Client: My target is an EthD domain-containing protein from Byssothecium circinans, possibly just one domain of it: MAFNDCDCIREYLARYPSHKVGFVVYRLTYKDDTEWAKFMDHLNAITRKKLERTSDDDLFASIDWSVQDDPSLDGLDTDQVRERFQQWVKDDSAGYDRKAASDVYPRHMACVAVDQSHVDMVLQDISSSDANYRPQAFVQLVSINRREYINDRKRDGYMFPDLRSLFPRIYSLLEAPGWESAYRDCM

My starting design is this antibody Fv: VH: QVQLVQSGAEVKKPGSSVKVSCKASGYSFTRYQIHWVRQAPGQGLEWMGVINPYSGRTDYNQRFKGRVTITADESTSTAYMELSSLRSEDTAVYYCARTLFGGGLLAYWGQGTLVTVSS VL: DIVMTQTPLSLSVTPGQPASISCRSSRSLVNDFGSNLLHWYLQKPGQSPQLLIYKGAYRDIGVPDRFSGSGSGTDFTLKISRVEAEDVGVYYCSQNLDGPPTFGQGTKLEIK

Modelled complex:
């Protein structure tokens, strides 16, 4: 059996069995709670389907999106989200096991930011009945670092992964080999 | 099962070069760094350098600067360490090791390759 | 380079008795996340090194709980609560915080 994205995640969980995986999700839009619920249902459905494809659907139980759902987050920019995430990571790292993993834990390396445009793309994707429809939805993935190295050059620390690639693909690439690999896969 | 299988022991003359191979299996080769660590007889461990097989980037212990070249061949899932201008002090067991995560923790080690440098 | 100093360099222990090995670094090994980037390896006779304890205190998979690590900053300790025959070998502390990774000189553990 070939080594896959989920095998990276399982290797991590073998050392940190009580840890959760998946990205912290920042809700940046408060226009409509029903639309938000549809976004979250779709994220979970896509993620479960991806895991089922490789017979790794048991990993779904280890995912925690830890949705940050507070109206004060409405419309925050990337730097403001990063600032909130840096504090969240500090608070989460207070746990013994999480501190031990802090420099190798993708959940501490980046978070997901979702504004109304991302929700709208999901609503468009789920409304199509055309067999030839190509899903368009993506989200912003915000690095804990303001700048990241790509090809030996510092770039702004964010990317826009396709929702279908977010987990396990992008998540596992952040673990190994790192941000640049995830960024290039995202392109 | 992650495995790192190294090439066999070598006997070399001073001034020559040696190239040790490290064939990886049981994982996606380009995902994890490969480090090289050596151990002279009766001595401790000495880090030599690292390669990121994804990017091809390397970093070397300055003690070996100019004499060590680490490479990787994705098509064969094999890393190589070449040490040039050999001296008797280079007699050692040479290990390759894969990192545990994207960090510098060396969780999976090859069996070691004895390189003996003698006239 | 960060210098890692182990004491003692050799230790002879009666089976069932505790053992303690110290490691001191020339600089603090605490990273920006508050983690100690200090690790312990065991090299059993005729074998390759194996990771034992990472980040000062965390046992790798398969490592018995009689092994424990403690300490922070510059002073670290590896303890074996009850030494067994299989624990024979050379123990190395190692850092990967800054510069080239470096190892302590090793502590050889033998059974009396």
């Amino acid at each position: 059996m070939a080594f896959n994205d989920c095998d990276c995640i399982r290797e991590y969980l073998a050392r940190y069995p009580s840890h959760k995986v998946g990205f912290v999700v920042y809700r940046l839009t408060y226009k409509d709670d029903t639309e938000w619920a549809k976004f979250m249902d779709h994220l979970n459905a896509i993620t479960r389907k991806k895991l089922e494809r490789t017979s790794d659907d048991d990993l779904f139980a280890s995912i925690d999106w830890s949705v940050q759902d507070d109206p004060s987050l409405d419309g925050l920019d990337t730097d403001q989200v990063r600032e909130r995430f840096q504090q969240w990571v500090k608070d989460d790292s207070a746990g013994y096991d999480r501190k031990a993993a802090s420099d190798v834990y993708p959940r501490h390396m980046a978070c997901v930011a979702v504004d109304q445009s991302h929700v709208d793309m999901v609503l468009q994707d789920i409304s199509s009945s055309d067999a030839n429809y190509r899903p368009q939805a993506f989200v912003q993935l915000v690095s804990i670092n303001r700048r990241e190295y790509i090809n030996d050059r510092k770039r702004d620390g964010y990317m826009f992964p396709d929702l279908r690639s977010l987990f396990p693909r992008i998540y596992s690439l952040l673990e190994a080999p790192g941000w640049e690999s995830a960024y290039r896969d995202c392109m | 099962q992650v495995q790192l299988v190294q090439s066999g022991a070598e006997v070399k003359k001073p001034g020559s070069s040696v190239k040790v191979s490290c064939k990886a299996s049981g994982y996606s080769f380009t995902r994890y760094q490969i480090h090289w660590v050596r151990q002279a007889p009766g001595q401790g461990l000495e880090w030599m350098g690292v390669i990121n097989p994804y990017s091809g980037r390397t970093d070397y212990n300055q003690r070996f600067k100019g004499r060590v070249t680490i490479t990787a061949d994705e098509s064969t899932s094999t890393a190589y360490m070449e040490l040039s201008s050999l001296r008797s002090e280079d007699t050692a067991v040479y290990y390759c090791a894969r990192t545990l995560f994207g960090g510098g923790l060396l969780a999976y080690w090859g069996q070691g390759t004895l390189v003996t440098v003698s006239s | 380079d960060i210098v890692m100093t182990q004491t003692p360099l050799s230790l002879s222990v009666t089976p069932g008795q505790p053992a303690s090995i110290s490691c001191r670094s020339s600089r603090s090994l605490v990273n920006d996340f508050g983690s100690n980037l200090l690790h312990w390896y065991l090299q059993k006779p005729g074998q390759s090194p194996q990771l034992l304890i990472y980040k000062g205190a965390y046992r790798d998979i398969g490592v018995p709980d009689r092994f424990s690590g403690s300490g922070s900053g510059t002073d670290f300790t590896l303890k074996i609560s009850r030494v067994e025959a299989e624990d024979v070998g050379v123990y190395y502390c190692s850092q990967n915080l800054d510069g080239p990774p470096t190892f302590g000189q090793g502590t050889k553990l033998e059974i009396k």

How does it sit?

Consultant: The structures and the effect of every sequence change are inferred by computation, and nothing here is measured. Numbering is sequential along each chain. Binder residues carry VH or VL, and all others are the target's.

In CDR-H3, VH F101 nestles among Y12, R15, Y16, V104 and E175. Salt bridges join VH R31 to D5, VH R57 to D152, VH R98 to E11, VL K55 to D103 and VL D60 to R15. VH Y54 lies against P177 and S181, while the VL loops cover the stretch from Y96 to D103.

Client: The first step is VH S28T, at a CDR-H1 serine that just grazes F3. Is the variant predicted to lose affinity?

Consultant: Yes, a large loss is predicted, and the starting design remains the incumbent, our best so far. The variant cannot be placed on the target with confidence. Threonine's branch might disturb the loop, but so faint a contact doesn't explain the drop.

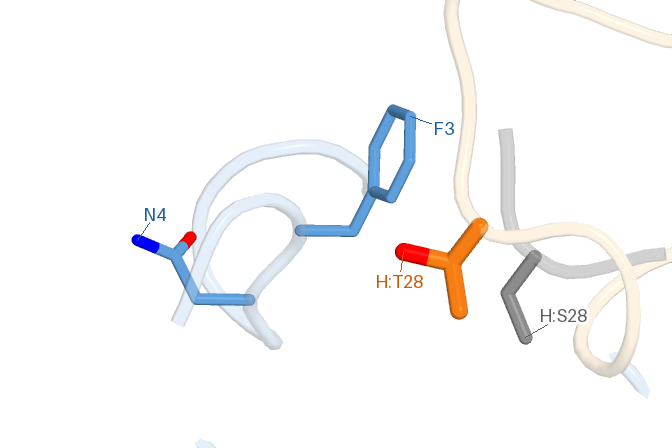
VH S28T beside F3 and N4, with the old side chain gray, the new one orange and target residues blue. Each close-up shows one of several predicted models, with close polar atoms joined by dashes; the text counts only contacts that most of the models share.

Client: Take VH N52E with VL P101L. The CDR-H2 asparagine brushes P177, and the CDR-L3 proline has no lasting contact. Your verdict: tighter, looser or the same?

Consultant: Tighter, by prediction, so both join the incumbent. VH E52 rests on P177, perhaps thanks to its longer reach, while VL L101 makes no stable contact. The pose shifts: VH R31 engages S172 more closely and reaches L173, while VH Y27 leaves F3, VH Y54 leaves R184 and VH R57 loses D152. Neither substitution can take the credit alone.

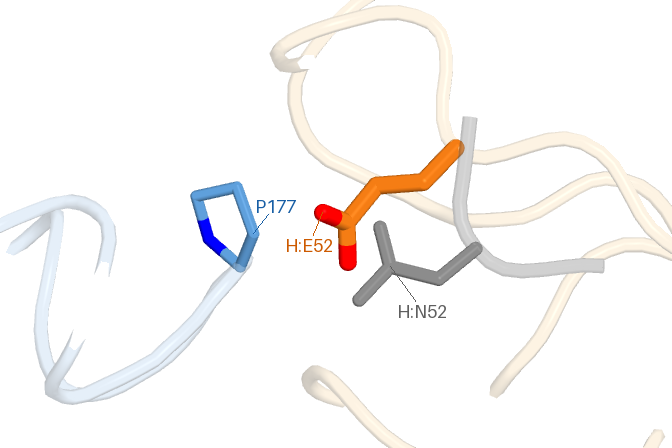
VH N52E next to P177.

Client: VH G102, in CDR-H3, shares a backbone hydrogen bond with E175. Will the target be bound less tightly after VH G102K?

Consultant: No, the prediction is more tightly, and the lysine is carried forward. It trades that bond for packing against V104, M109 and P177. The VH R57 bridge to D152 returns, among other gains, though VL F33 and VL Y58 lose some packing. Lysine's long hydrocarbon stem probably fills space that glycine leaves empty; no salt bridge appears for its charged tip.

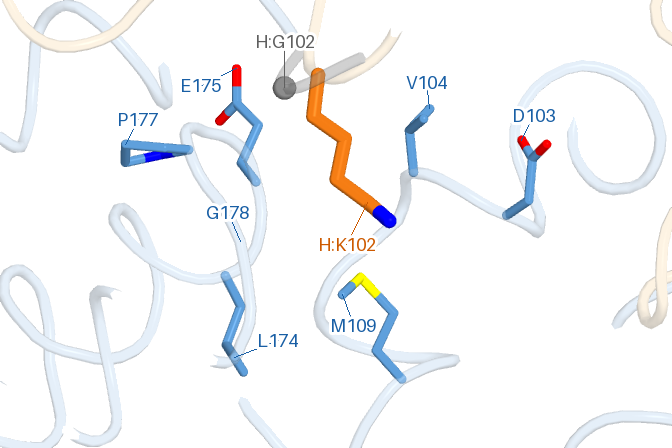
VH G102K among D103, V104, M109, E175 and P177.

Client: VH L100 leans on R15 from CDR-H3, and VL G99 in CDR-L3 has no consistent contact. True or false: VH L100M with VL G99L would outperform the incumbent.

Consultant: True, it is predicted to bind better, and both are kept. VH M100 still leans on R15, and VL L99 gains no lasting contact. Flexible methionine may fit the arginine's stem better, or the leucine may steady its loop, but the contacts don't settle it.

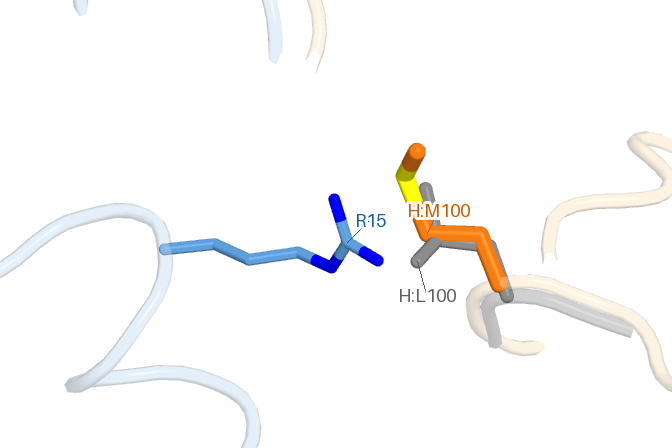
VH L100M against R15.

Client: What is the net effect of VL S35N with VL D98E? The CDR-L1 serine now only skims K99 and D103, and the CDR-L3 aspartate holds nothing steadily.

Consultant: Essentially none is predicted, so the incumbent stands. VL N35 skims K99, A100, S102 and D103, and VL E98 finds no regular partner. These conservative swaps seem to involve too little contact to matter.

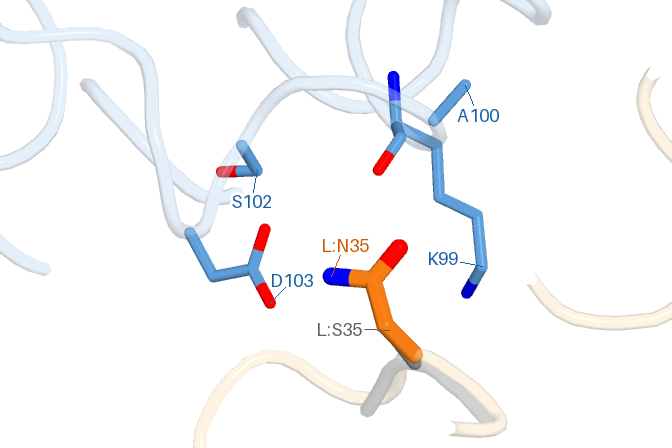
VL S35N near K99, A100, S102 and D103.

Client: In CDR-H2, VH Y54 now lies across L173, P177 and S181, and VH R57 pairs with D152. Would VH Y54W with VH R57Y strengthen the grip?

Consultant: No, the predicted grip weakens, and neither is kept. VH W54 retains only P177, VH Y57 has no stable partner, and VH E52 slips off P177. Tyrosine cannot replace a positive charge, and tryptophan may fit this surface poorly, so either could be responsible.

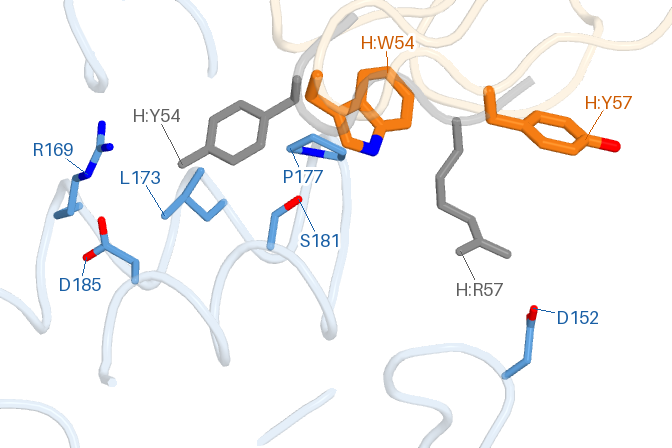
VH Y54W and VH R57Y with D152, L173, P177 and S181.

Client: VH R31 in CDR-H1 bridges to D5, hydrogen-bonds to S172 and contacts C8, L173 and A176, though it sits near the like-charged R169. VL K55 in CDR-L2 bridges to D103 and bonds to the A100 backbone. Does VH R31W with VL K55L lose affinity?

Consultant: Yes, the computed loss is large, and we discard both. VH W31 lies against D5, C8, L173 and P177, while VL L55 hardly reaches Y16 and A101. Their salt bridges and hydrogen bonds are gone. Hydrophobic packing apparently cannot make up for charge pairing, even with the repulsion from R169 removed.

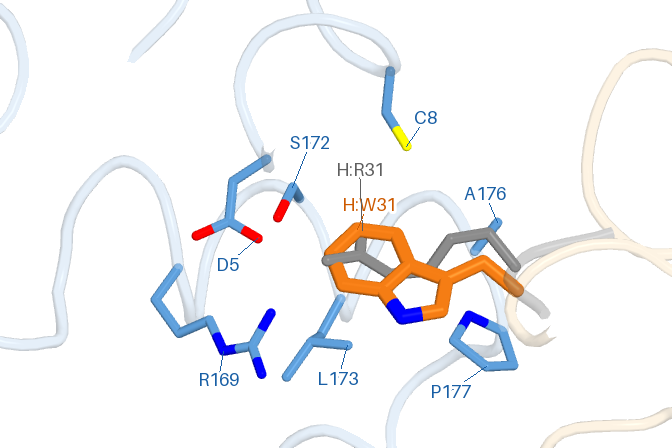
VH R31W among D5, C8, R169, S172, L173 and P177.

Client: Give me a verdict on VH Y54V with VH F101W. The tyrosine covers L173, P177 and S181, and the phenylalanine contacts Y12, R15, Y16, V104 and E175.

Consultant: Much looser, as modelled, so the incumbent holds. VH V54 reaches only P177, and VH W101 loses Y12 and R15. Valine may be too short and tryptophan too bulky to seat properly, though their effects can't be separated.

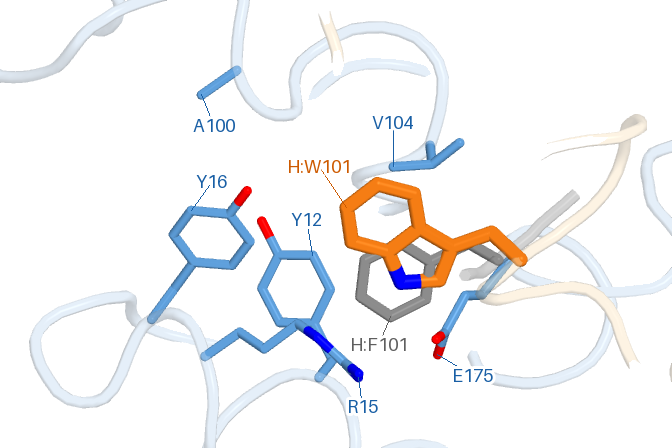
VH F101W amid Y12, R15, Y16, V104 and E175.

Client: VH S28 lightly touches F3 and C8, and VH R98, at the base of CDR-H3, pairs with E11. Is the target held less tightly after VH S28A with VH R98A?

Consultant: Yes, far less tightly by prediction, and both are dropped. No reliable pose emerges. Alanine cannot pair with E11, which is a plausible cause, but the earlier threonine shows that changing VH S28 alone can be costly.

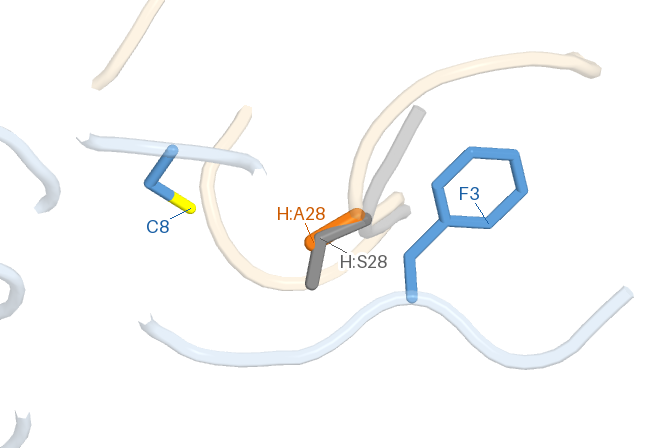
VH S28A near F3 and C8, with the variant laid onto the earlier design's pose.

Client: Next come VH R31K, at the arginine holding D5 and S172, and VL D60G, at the CDR-L2 aspartate paired with R15. True or false: this variant would beat the incumbent.

Consultant: False, it is expected to fall far short, and we leave it behind. Its placement is uncertain. Lysine keeps the charge but lacks arginine's broad hydrogen-bonding head, and glycine offers R15 no counter-charge. Either could account for the loss.

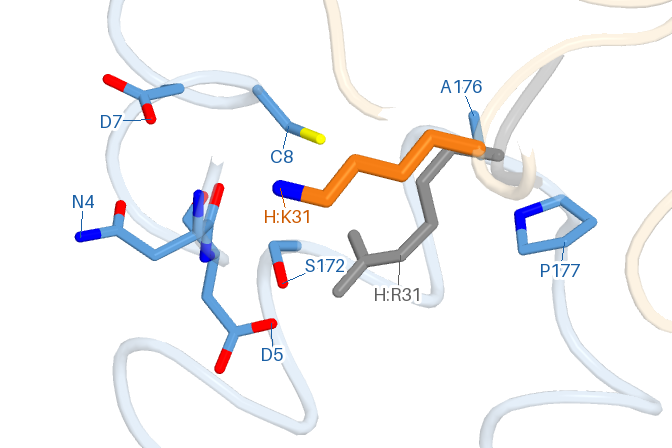
VH R31K near D5, C8, S172 and A176, with the variant superimposed on the earlier design's pose.

Client: In the incumbent, VH K102 rests on V104 and VL D60 bridges to R15. What is the net effect of VH K102V with VL D60Q?

Consultant: A large predicted loss, so nothing is adopted. Again there is no trustworthy pose. Both variants lacking VL D60 fare badly, which suggests its charge matters, but each carries another substitution. Here, short, branched valine might also suit the loop poorly.

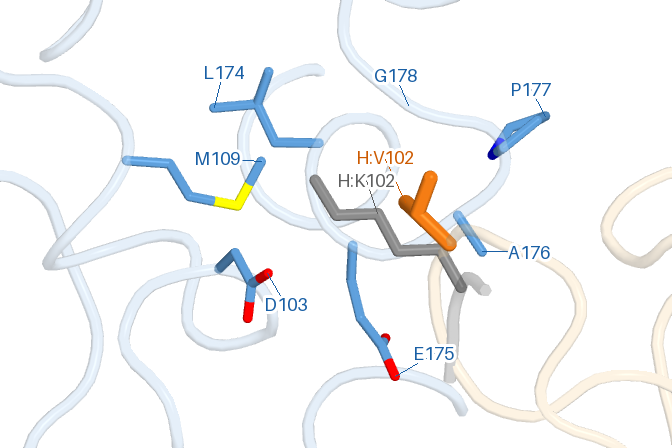
VH K102V near D103, M109, E175 and P177.

Client: Would VH Y54S alone, replacing the ring over L173, P177 and S181, strengthen the hold?

Consultant: No, modelled binding weakens, and the tyrosine stays. VH S54 only grazes P177 and S181, and VH E52 loses P177, although VL I61 picks up A14. Tryptophan, valine and serine all miss L173, so tyrosine's particular size and shape seem to suit this patch.

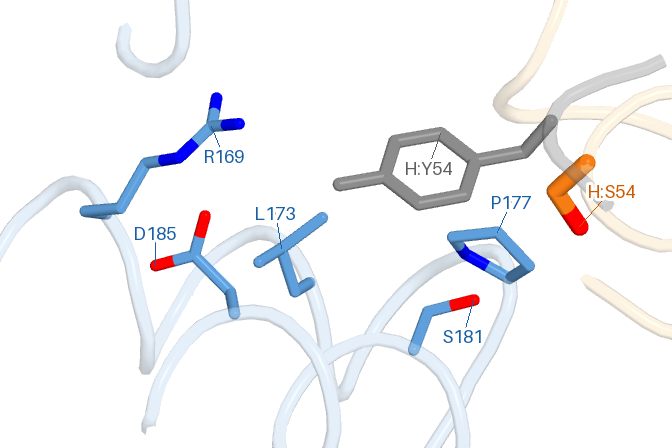
VH Y54S facing L173, P177 and S181.

Client: VH Y32 in CDR-H1 sits against C8 and A176, and VH K102 against V104. Does VH Y32R with VH K102I cost affinity?

Consultant: Yes, predicted affinity falls, and the incumbent is unchanged. Yet VH R32 forms salt bridges with E11 and E175, VH I102 contacts V104 and A176, and VL S35 bonds to S102. These contacts don't explain the decline. Perhaps the new bridges fail to repay the lost aromatic packing, or a branched residue strains CDR-H3.

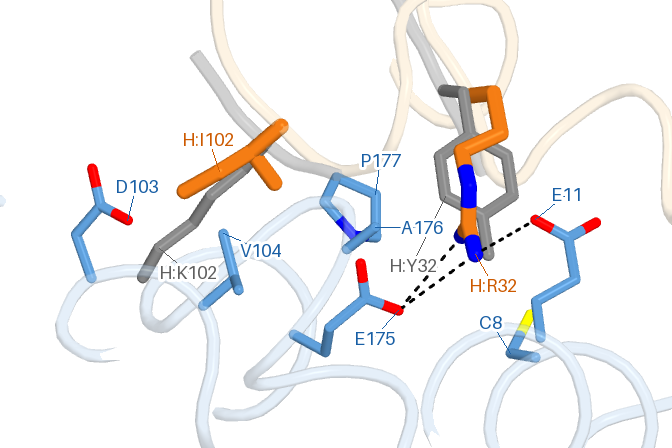
VH Y32R and VH K102I with C8, E11, V104, E175 and A176.

Client: VH G26 in CDR-H1 brushes F3, and VH F101 fills the site around Y12, R15, Y16, V104 and E175. Tighter, looser or the same with VH G26V and VH F101G?

Consultant: Far looser in the prediction, so neither is retained. VH V26 has no lasting contact, and VH G101 makes only a backbone hydrogen bond to E175. The pose moves, bringing VH M100 onto V104 but pulling VH Y54 off L173 and S181. Losing the ring is the likelier cause, though it isn't tested alone.

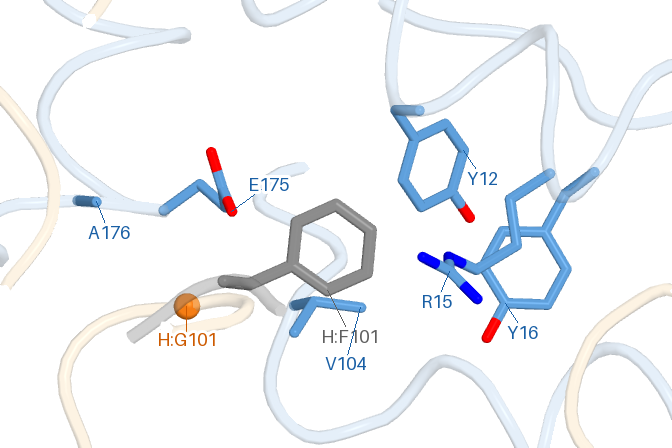
VH F101G with Y12, R15, Y16, V104 and E175.

Client: Will VL S35N by itself, at the serine skimming K99 and D103, leave the target less tightly bound?

Consultant: No, predicted binding is about equal, so we keep the serine. VL N35 hydrogen-bonds to S102 and the K99 backbone. Such bonds may merely replace ones made with water, for little net gain.

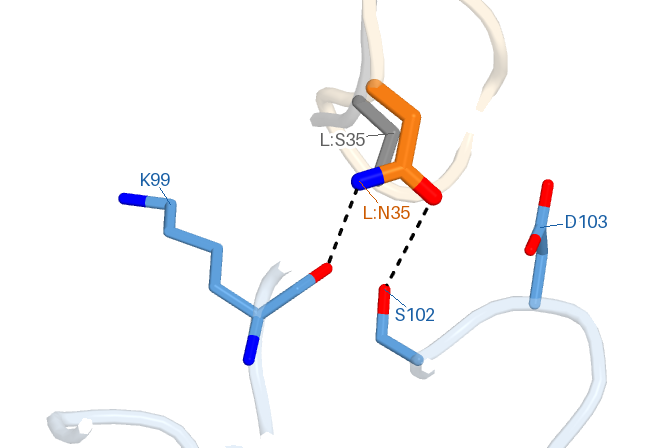
VL S35N beside K99, S102 and D103.

Client: VH Y32 covers C8 and A176, and VL F33 in CDR-L1 covers S102 and D103. True or false: VH Y32D with VL F33N would outperform the incumbent.

Consultant: False, it is predicted to do much worse, and both are set aside. No dependable pose is found. Small polar side chains probably can't replace the rings' packing, and aspartate may be repelled by E11 and E175.

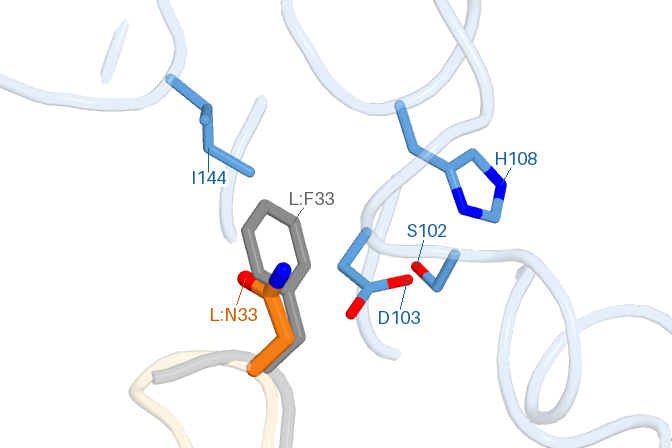
VL F33N near S102, D103, H108 and I144, with the variant overlaid on the earlier design's pose.

Client: Which design is best overall?

Consultant: The one carrying VH N52E, VH L100M, VH G102K, VL G99L and VL P101L. It is predicted to bind far better than the start, with a confidently modelled interface. Its sequence is: VH: QVQLVQSGAEVKKPGSSVKVSCKASGYSFTRYQIHWVRQAPGQGLEWMGVIEPYSGRTDYNQRFKGRVTITADESTSTAYMELSSLRSEDTAVYYCARTMFKGGLLAYWGQGTLVTVSS VL: DIVMTQTPLSLSVTPGQPASISCRSSRSLVNDFGSNLLHWYLQKPGQSPQLLIYKGAYRDIGVPDRFSGSGSGTDFTLKISRVEAEDVGVYYCSQNLDLPLTFGQGTKLEIK

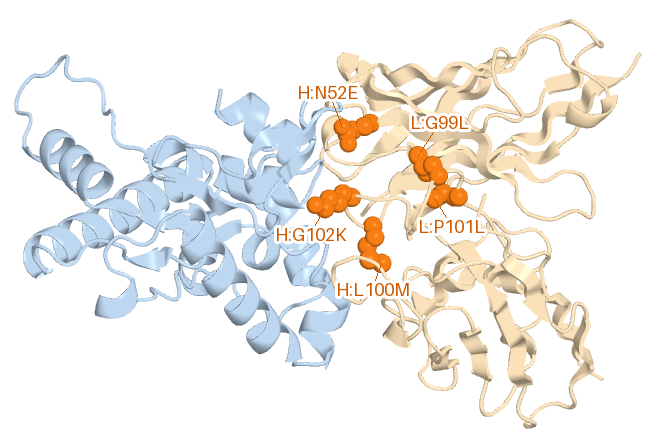
The whole final complex, with the target pale blue, the binder pale orange and side chains that differ from the start as orange spheres.

Client: So what does this target want from a binder?

Consultant: The predictions favor fitted aromatic rings surrounded by complementary charges. That means phenylalanine at VH 101 against Y12, R15, Y16 and V104, tyrosine at VH 54 across L173, P177 and S181, and rings at VH 32 and VL 33. Long, flexible side chains suit CDR-H3, with lysine at VH 102 over V104 and methionine at VH 100 along R15.

They also favor keeping arginine at VH 31, VH 57 and VH 98 for D5, D152 and E11, lysine at VL 55 for D103, and aspartate at VL 60 for R15. Much of this rests on paired substitutions; single ones most directly support VH K102, VH Y54 and VH S28, and show that VL 35 accepts serine or asparagine.

They argue against neutralizing those charges, enlarging or shrinking the rings at VH 54 and VH 101, and assuming that a lightly touching residue is safe to change. Extra salt bridges or hydrogen bonds do not by themselves promise better predicted binding.